Designing a nanobody against a thioredoxin family protein

The site on this thioredoxin family protein poses a problem of mixed chemistry. A helix displays leucines and valine among glutamates, an aspartate and an arginine, with a cysteine-rich turn at one end and a second, polar helix nearby. A binder has to cover the greasy side chains while accommodating the charges beside them. All structures and binding changes here are a computational model's predictions, not observations.

Target sequence: MDIKILGTGCCNCLRLEVLVLEVLDELRVRGATVEKVADERTMSYFLVGDSPPGLVINGELVSAGRVPSKSEISRWITKVMGEIEHE

Starting nanobody: QVQLVESGGGLVQAGGSLRLSCAASGRISDLSFVGWFRQAPGKERDIVAAIINVGGKTYYADSVKGRFTISRDNAKNTVYLQMNSLKPEDTAVYYCNAEKLGYDTTEPETSWGQGTQVTVSS

A model of the two together, with the target as the first chain:
């Protein structure tokens, strides 16, 4: 499971990172990678340049321009966990 | 709720150093993060540095990376901000902050100290 947090230097970017880490810990996810990304090329690729923070899970942008709830993040991560179990 | 008390602010010449302390009442290990914000006159309150409780990672604003260091002493329930190579643009009121983020985080549980003034003269 590959997670990218798009954005830097903002309070909401910090909050998003904290929520993702807490959900991964609470769900006992193993082997997840969390990367903070702020380079202009990657931000433009996901169309998040004007709307940090962005959340990308396994290459799919699931949120931009807001801090999702912990419930939303838990739901997205649980869905990906179900996909991994089938592999 | 956690009560937070800052200390260590003051007047310092550019290039100097200060160490801020934030004493907490209550366990900060149960929170999502603890850290420091600052507010310059006429500006919004901005993040400076934080310790994320899960995983123990540190977070720094780009403007302070390499100059400021956040640390925690769990035995004393205290958070520190070591500020080196201070610049006049670092002049602000510095606030200790702690947050607990819940499952529906539209209104996080947030605690703020009263603030401590840091003034950096040229």
């Amino acid at each position: 499971m590959d997670i990218k947090i798009l954005g830097t230097g903002c309070c909401n970017c910090l909050r998003l990172e904290v929520l993702v880490l807490e959900v991964l810990d609470e769900l006992r996810v193993r082997g997840a990678t969390v990367e903070k990304v702020a380079d202009e090329r990657t931000m433009s690729y996901f169309l998040v340049g004007d709307s940090p923070p962005g959340l990308v899970i396994n290459g799919e942008l699931v949120s931009a321009g807001r801090v999702p709830s912990k419930s939303e993040i838990s739901r997205w991560i649980t869905k990906v966990m179900g996909e991994i179990e089938h592999e | 709720q956690v009560q937070l008390v800052e200390s260590g602010g003051g007047l310092v010449q550019a290039g100097g150093s200060l160490r801020l302390s934030c004493a907490a009442s209550g366990r900060i290990s149960d929170l999502s993060f603890v850290g420091w914000f600052r507010q310059a006159p006429g500006k919004e309150r901005d993040i400076v540095a934080a310790i994320i409780n899960v995983g123990g990672k540190t977070y720094y604003a780009d403007s302070v990376k390499g100059r400021f260091t956040i640390s925690r002493d769990n035995a004393k329930n205290t958070v520190y901000l070591q500020m080196n190579s201070l610049k006049p643009e670092d002049t602000a009121v510095y606030y200790c902050n702690a947050e607990k983020l819940g499952y529906d985080t539209t209104e996080p549980e947030t605690s703020w100290g009263q603030g401590t003034q840091v003034t950096v003269s040229s």

Numbering runs sequentially along each chain, with no antibody scheme. Each step is made on, and compared with, the best design so far, called the parent sequence.

At the start, binder F33 (CDR1), A50 and I52 (CDR2) and framework I47 gather around target L14, while framework F37 touches target C11. In CDR3, E99 forms a salt bridge with target R15, and Y103 hydrogen-bonds to target E26 and the backbone of K70 and S71.

Step 1. With I to E at position 52 in place, predicted binding falls sharply. In the parent, this CDR2 isoleucine lies against target L14, E17, V18 and L21, and with glutamate the model finds no reliable placement for the binder. A carboxylate here would likely lose its water against a greasy surface and be repelled by E17. The change is dropped.

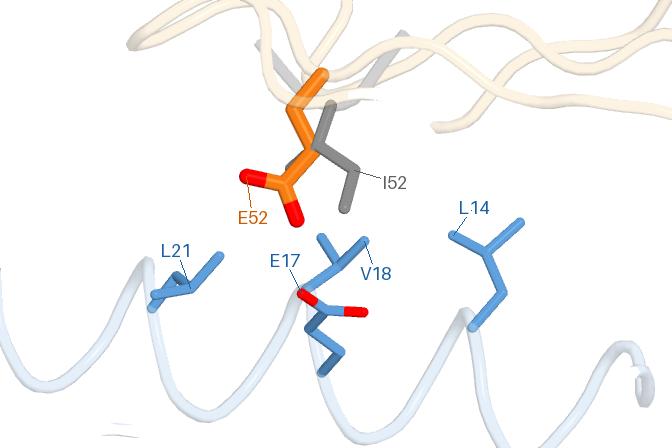
I to E at position 52, laid onto the parent's pose near target L14, E17, V18 and L21, with the old side chain gray, the new one orange and target residues blue. Here and below, any dashes link polar atoms that lie close in one sampled model; the description keeps to bonds found in a majority of the models.

Step 2. The model's read on F to Y at position 33 is probably no real difference in affinity. Either ring in this CDR1 position rests on target L14 and V18, and the added hydroxyl finds no partner on the target. The parent keeps F33.

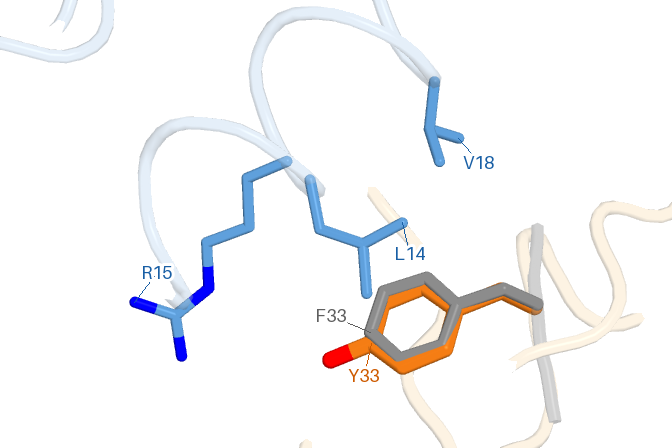
F to Y at position 33, with target L14, R15 and V18.

Step 3. The predicted effect of T to F at position 58 on binding is neutral. Neither side chain at this CDR2 position holds a lasting contact with the target. Elsewhere, binder F33 picks up target R15 and binder K57 picks up target L21, to no evident benefit. T58 stays.

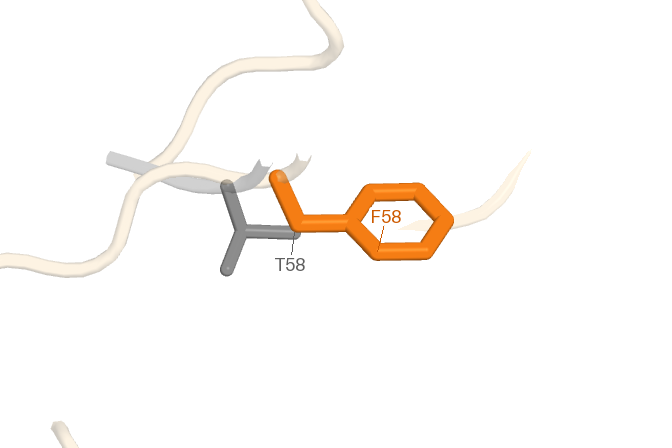
T to F at position 58, with no target residue near enough to draw.

Step 4. Y to F at position 59 is a probable improvement in predicted binding. The CDR2 tyrosine touches target L14 and hydrogen-bonds to the backbone of G9, in the loop before the helix. Phenylalanine gives up that bond and lies against both residues. A hydroxyl must shed water to enter an interface, and here the bond may not repay that cost. F59 joins the parent sequence.

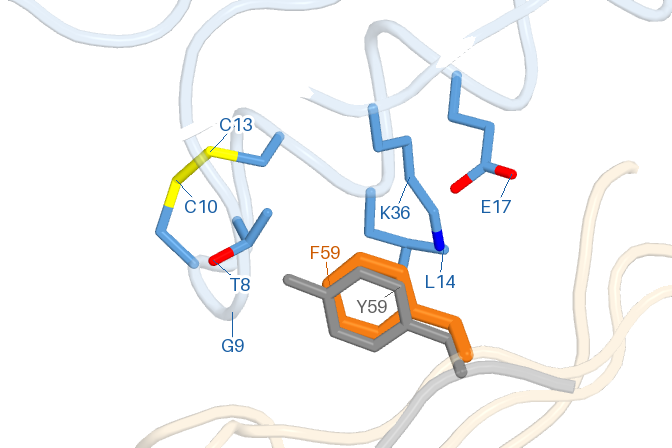
Y to F at position 59, with target residues including G9, C13 and L14.

Step 5. With L to H at position 101, predicted binding stays level. The CDR3 leucine covers target R15, V18 and L19, whereas histidine keeps R15 and L19 but lets go of V18. This spot seems to tolerate some polarity, and the parent is unchanged.

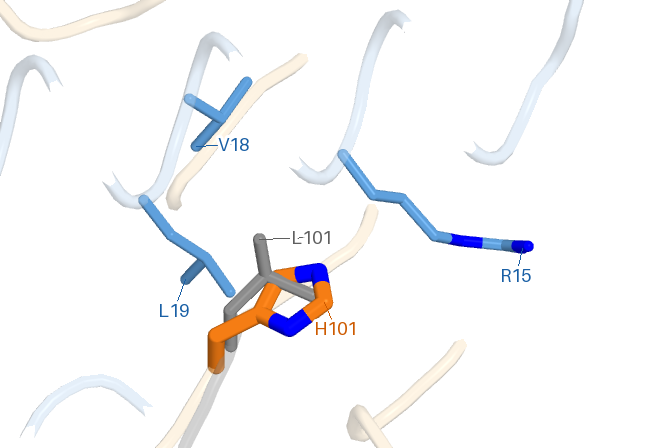
L to H at position 101, with target R15, V18 and L19.

Step 6. For L to V at position 101, the model suggests no real difference in affinity. The shorter valine reaches only target L19, so leucine's contacts with R15 and V18 apparently contribute little on balance. L101 stays.

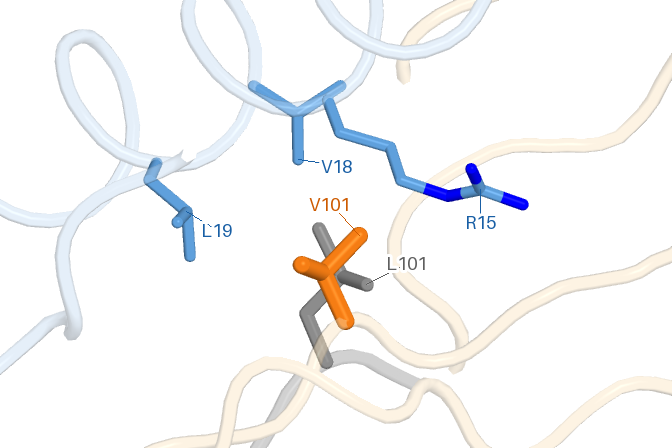
L to V at position 101, with target R15, V18 and L19.

Step 7. The predicted effect of S to N at position 32 is strongly detrimental. The CDR1 serine hydrogen-bonds to target E22. Asparagine keeps that bond and also presses against target V18, which binder L101 no longer touches. The larger amide may crowd the helix and bring polar atoms onto a nonpolar surface, although the contacts hardly account for so large a loss. S32 is retained.

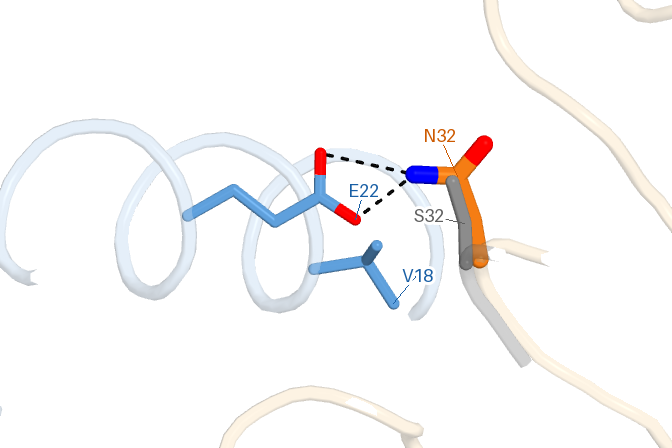
S to N at position 32, with target V18 and E22.

Step 8. F to Y at position 33 together with L to F at position 101 is a probable improvement in modelled binding. Y33 still covers target L14 and V18, and F101 meets the same target R15, V18 and L19 as leucine. Further off, binder F59 gains target C13, binder Y103 gains target S74, and binder T106 gains target S69. A broad ring at 101 could cover the helix more fully, and Y33 alone is neutral in step 2. That result comes from an earlier parent, however, and F101 is never tested alone, so the credit belongs to the pair. Both are carried forward.

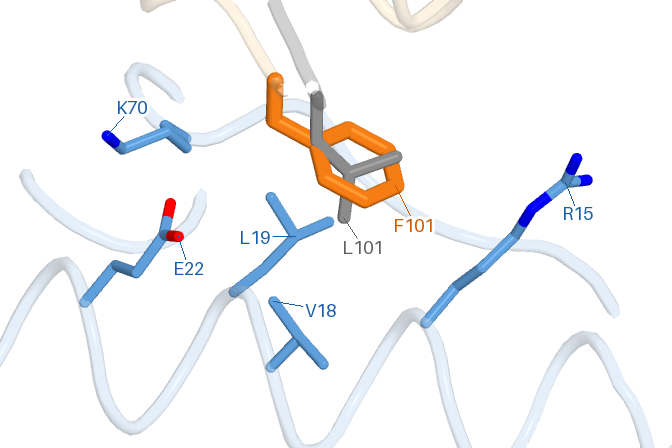
L to F at position 101, with target R15, V18, L19, E22 and K70.

Step 9. With L to Y at position 31, computed binding holds level. This CDR1 position has no persistent target contact before or after, so the ring seems to have nothing to act on. The parent keeps L31.

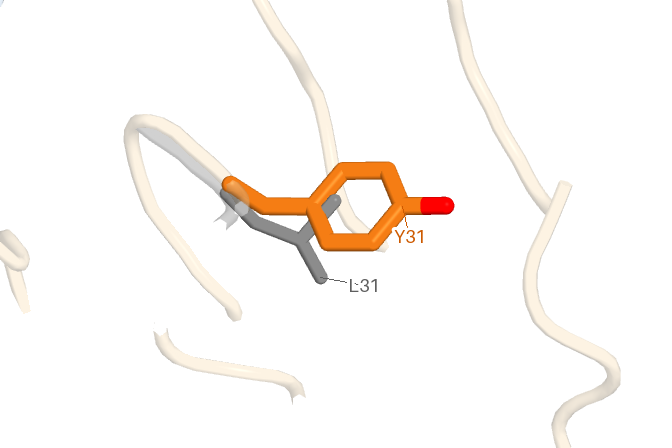
L to Y at position 31, with no target residue close enough to show.

Step 10. The read on I to R at position 52 plus Y to H at position 103 is a large predicted loss in affinity. In the parent, I52 covers target L14, E17, V18 and L21, while Y103 lies along target K70, S71 and S74 and makes backbone hydrogen bonds to K70 and S71. The variant has no dependable binding geometry. Arginine might seem a partner for E17, but like glutamate in step 1 it puts charge on a greasy patch. Histidine may share the blame, and both changes are discarded.

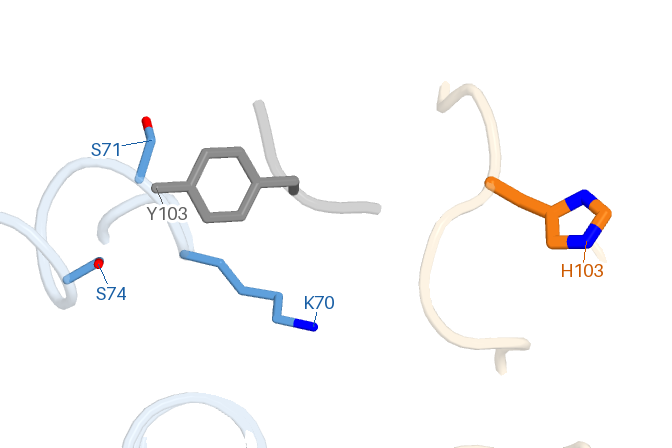
Y to H at position 103, laid onto the parent's pose, with target K70, S71 and S74.

Step 11. The predicted effect of V to M at position 54 with F to H at position 59 is detrimental. Valine in CDR2 touches target L21, E22 and D25, and methionine loses E22. H59 keeps the contacts with target G9, C13 and L14 and adds a hydrogen bond to the C10 backbone, while binder I47 leaves target L14. Polarity at 59 or a poorer fit at 54 could be responsible. Neither change is kept.

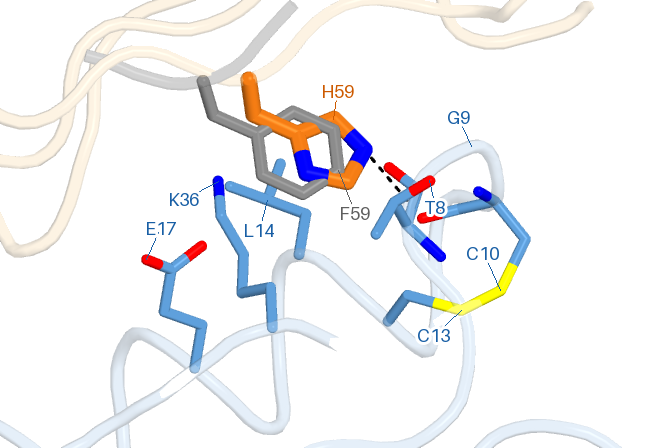
F to H at position 59, with target residues including G9, C10, C13 and L14.

Step 12. F to W at position 59 is a probable wash in the predictions. Tryptophan retains target G9 and L14 but not C13. There appears to be room for a larger, mostly nonpolar ring, though no reward for it, so F59 stays.

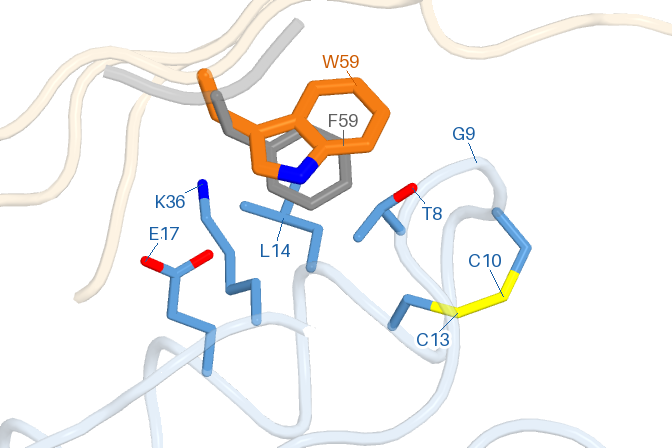
F to W at position 59, with target residues including G9, C13 and L14.

Step 13. With Y to I at position 33 and A to W at position 50, predicted binding falls. I33 holds target V18 but loses L14. W50 extends from alanine's contact with target L14 to C11 and R15, and binder K57 gains a salt bridge with target E17. Meanwhile framework F37 loses target C11, and framework I47 loses target C10 and L14. The bulky indole may prop the framework away, though the missing ring at 33 could also matter. The parent is unchanged.

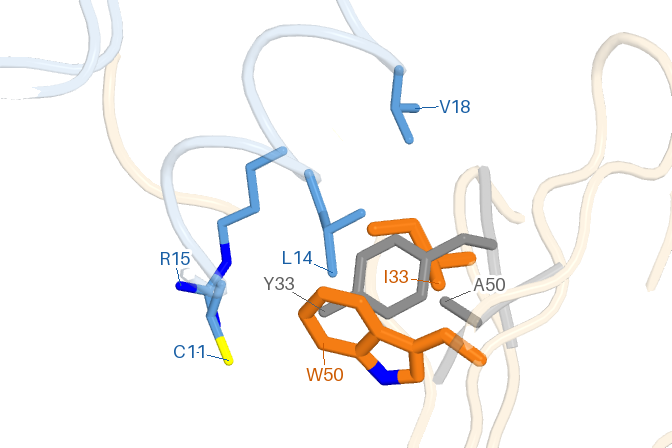
A to W at position 50 and Y to I at position 33, with target C11, L14, R15 and V18.

Step 14. For Y to W at position 33 with Y to F at position 103, the model points to a loss in affinity. W33 still meets target L14 and V18, and F103 preserves the backbone bonds and packing around target K70, S71 and S74. The visible difference is that framework I47 loses target C10, C11 and L14. The larger ring at 33 may shift the binder, but the removed hydroxyl at 103 cannot be excluded. Both tyrosines stay.

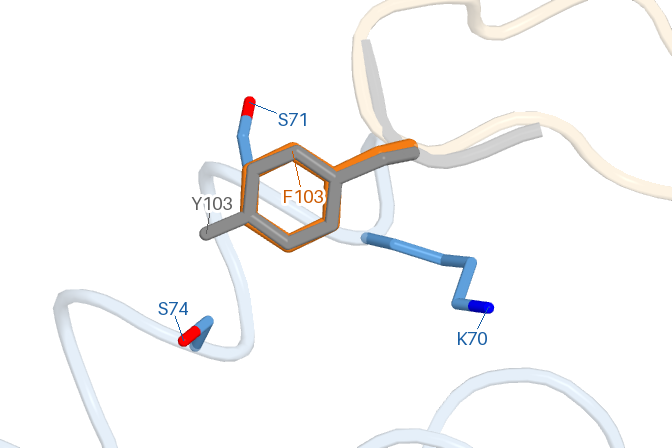
Y to F at position 103, with target K70, S71 and S74.

Step 15. The predicted effect of G to Y at position 102 is favorable. Glycine and tyrosine alike only graze target K70. The backbone of binder Y103 now hydrogen-bonds to target S71 in a different way, while binder D104 loses its bond to S71 and binder T106 leaves target S69. These contacts do not explain the gain. Replacing a flexible glycine may steady CDR3, but that is conjecture. Y102 enters the parent sequence.

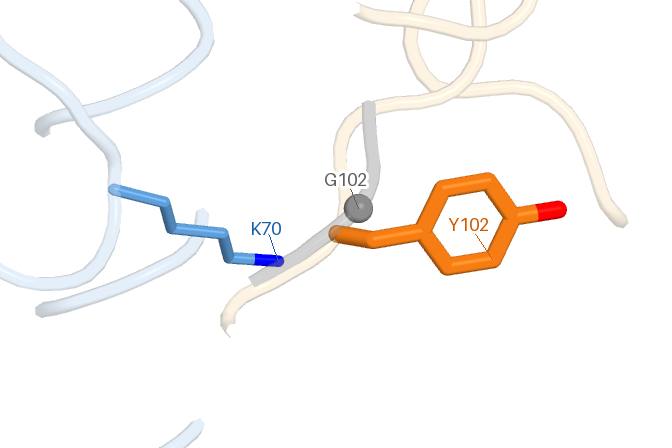
G to Y at position 102, with target K70.

Step 16. F to Y at position 59 is a probable impairment of predicted binding. The hydrogen bond to the target G9 backbone returns, but the ring's packing against G9 and C13 goes, and binder I47 loses target C10 and C11. In CDR3, Y103 and T106 revert to their earlier contacts with target S71 and S69. This mirrors step 4 in a different background and supports the inference that the hydroxyl costs more than it earns. F59 is retained.

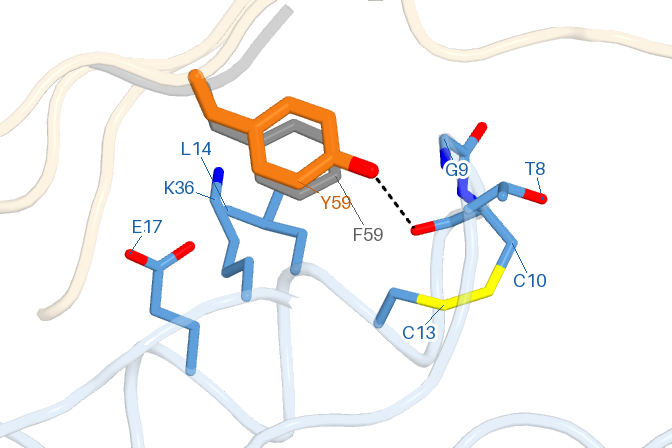
F to Y at position 59, with target residues including G9, C10, C13 and L14.

Step 17. With V to D at position 54, predicted binding falls. Valine lies against target L21, E22 and D25, whereas aspartate keeps only the L21 packing and sits close to the like charge of D25. Repulsion from this acidic end of the helix is the likely cause. V54 stays.

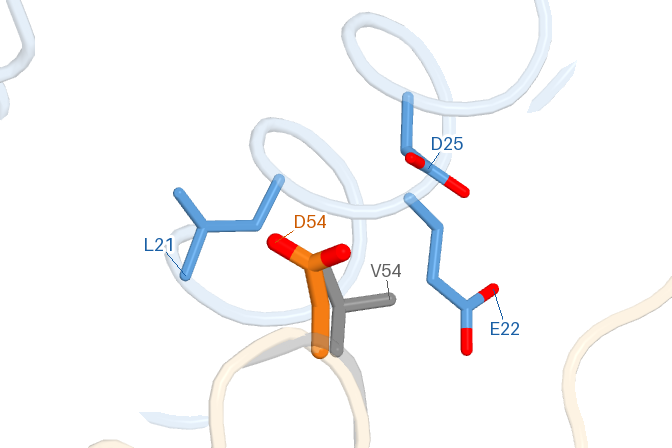
V to D at position 54, with target L21, E22 and D25.

The best design is the parent sequence from step 15, carrying Y33, F59, F101 and Y102. It is predicted to bind far better than the start, and the model is confident of its interface.

Final nanobody: QVQLVESGGGLVQAGGSLRLSCAASGRISDLSYVGWFRQAPGKERDIVAAIINVGGKTFYADSVKGRFTISRDNAKNTVYLQMNSLKPEDTAVYYCNAEKFYYDTTEPETSWGQGTQVTVSS

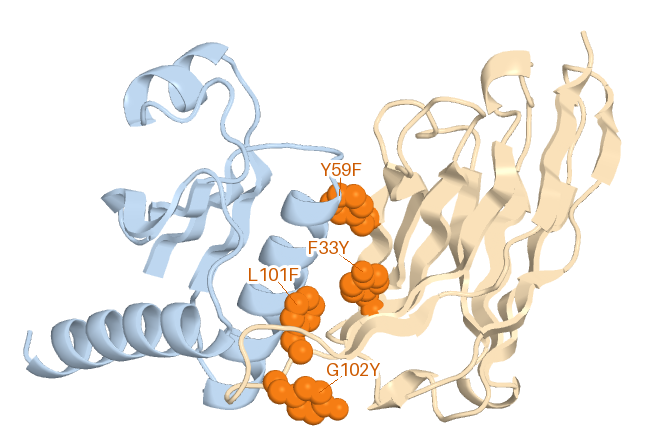
The whole final complex, with the target pale blue, the binder pale orange and side chains that differ from the start as orange spheres.

For this target, the predictions favor nonpolar cover over its L14, V18 and L21. On the binder, that means a hydrophobic residue such as isoleucine at 52, phenylalanine or tyrosine at 33, and valine at 54. Position 59 does best with phenylalanine or tryptophan beside target G9 and L14. Position 101 is tolerant, with phenylalanine favored in combination with Y33. A small residue at 50 appears to leave room for framework F37 and I47 to reach the target's cysteine-rich turn, and several variants with weaker predicted binding lose I47 contacts.

Around this core, the favored design keeps a small serine at binder position 32 for target E22, glutamate at 99 for target R15, and tyrosine at 103 for target E26 and the helix bearing K70, although 99 is never varied and 103 never alone. Tyrosine is preferred to glycine at 102, for reasons that remain unclear.

The predictions argue against charge at 52, an acid at 54, asparagine at 32 and a ring hydroxyl at 59, and less certainly against tryptophan at 33 or 50. Rings at 31 and 58, which make no lasting target contact, bring no predicted benefit, and an extra hydrogen bond or salt bridge is no guarantee of a gain.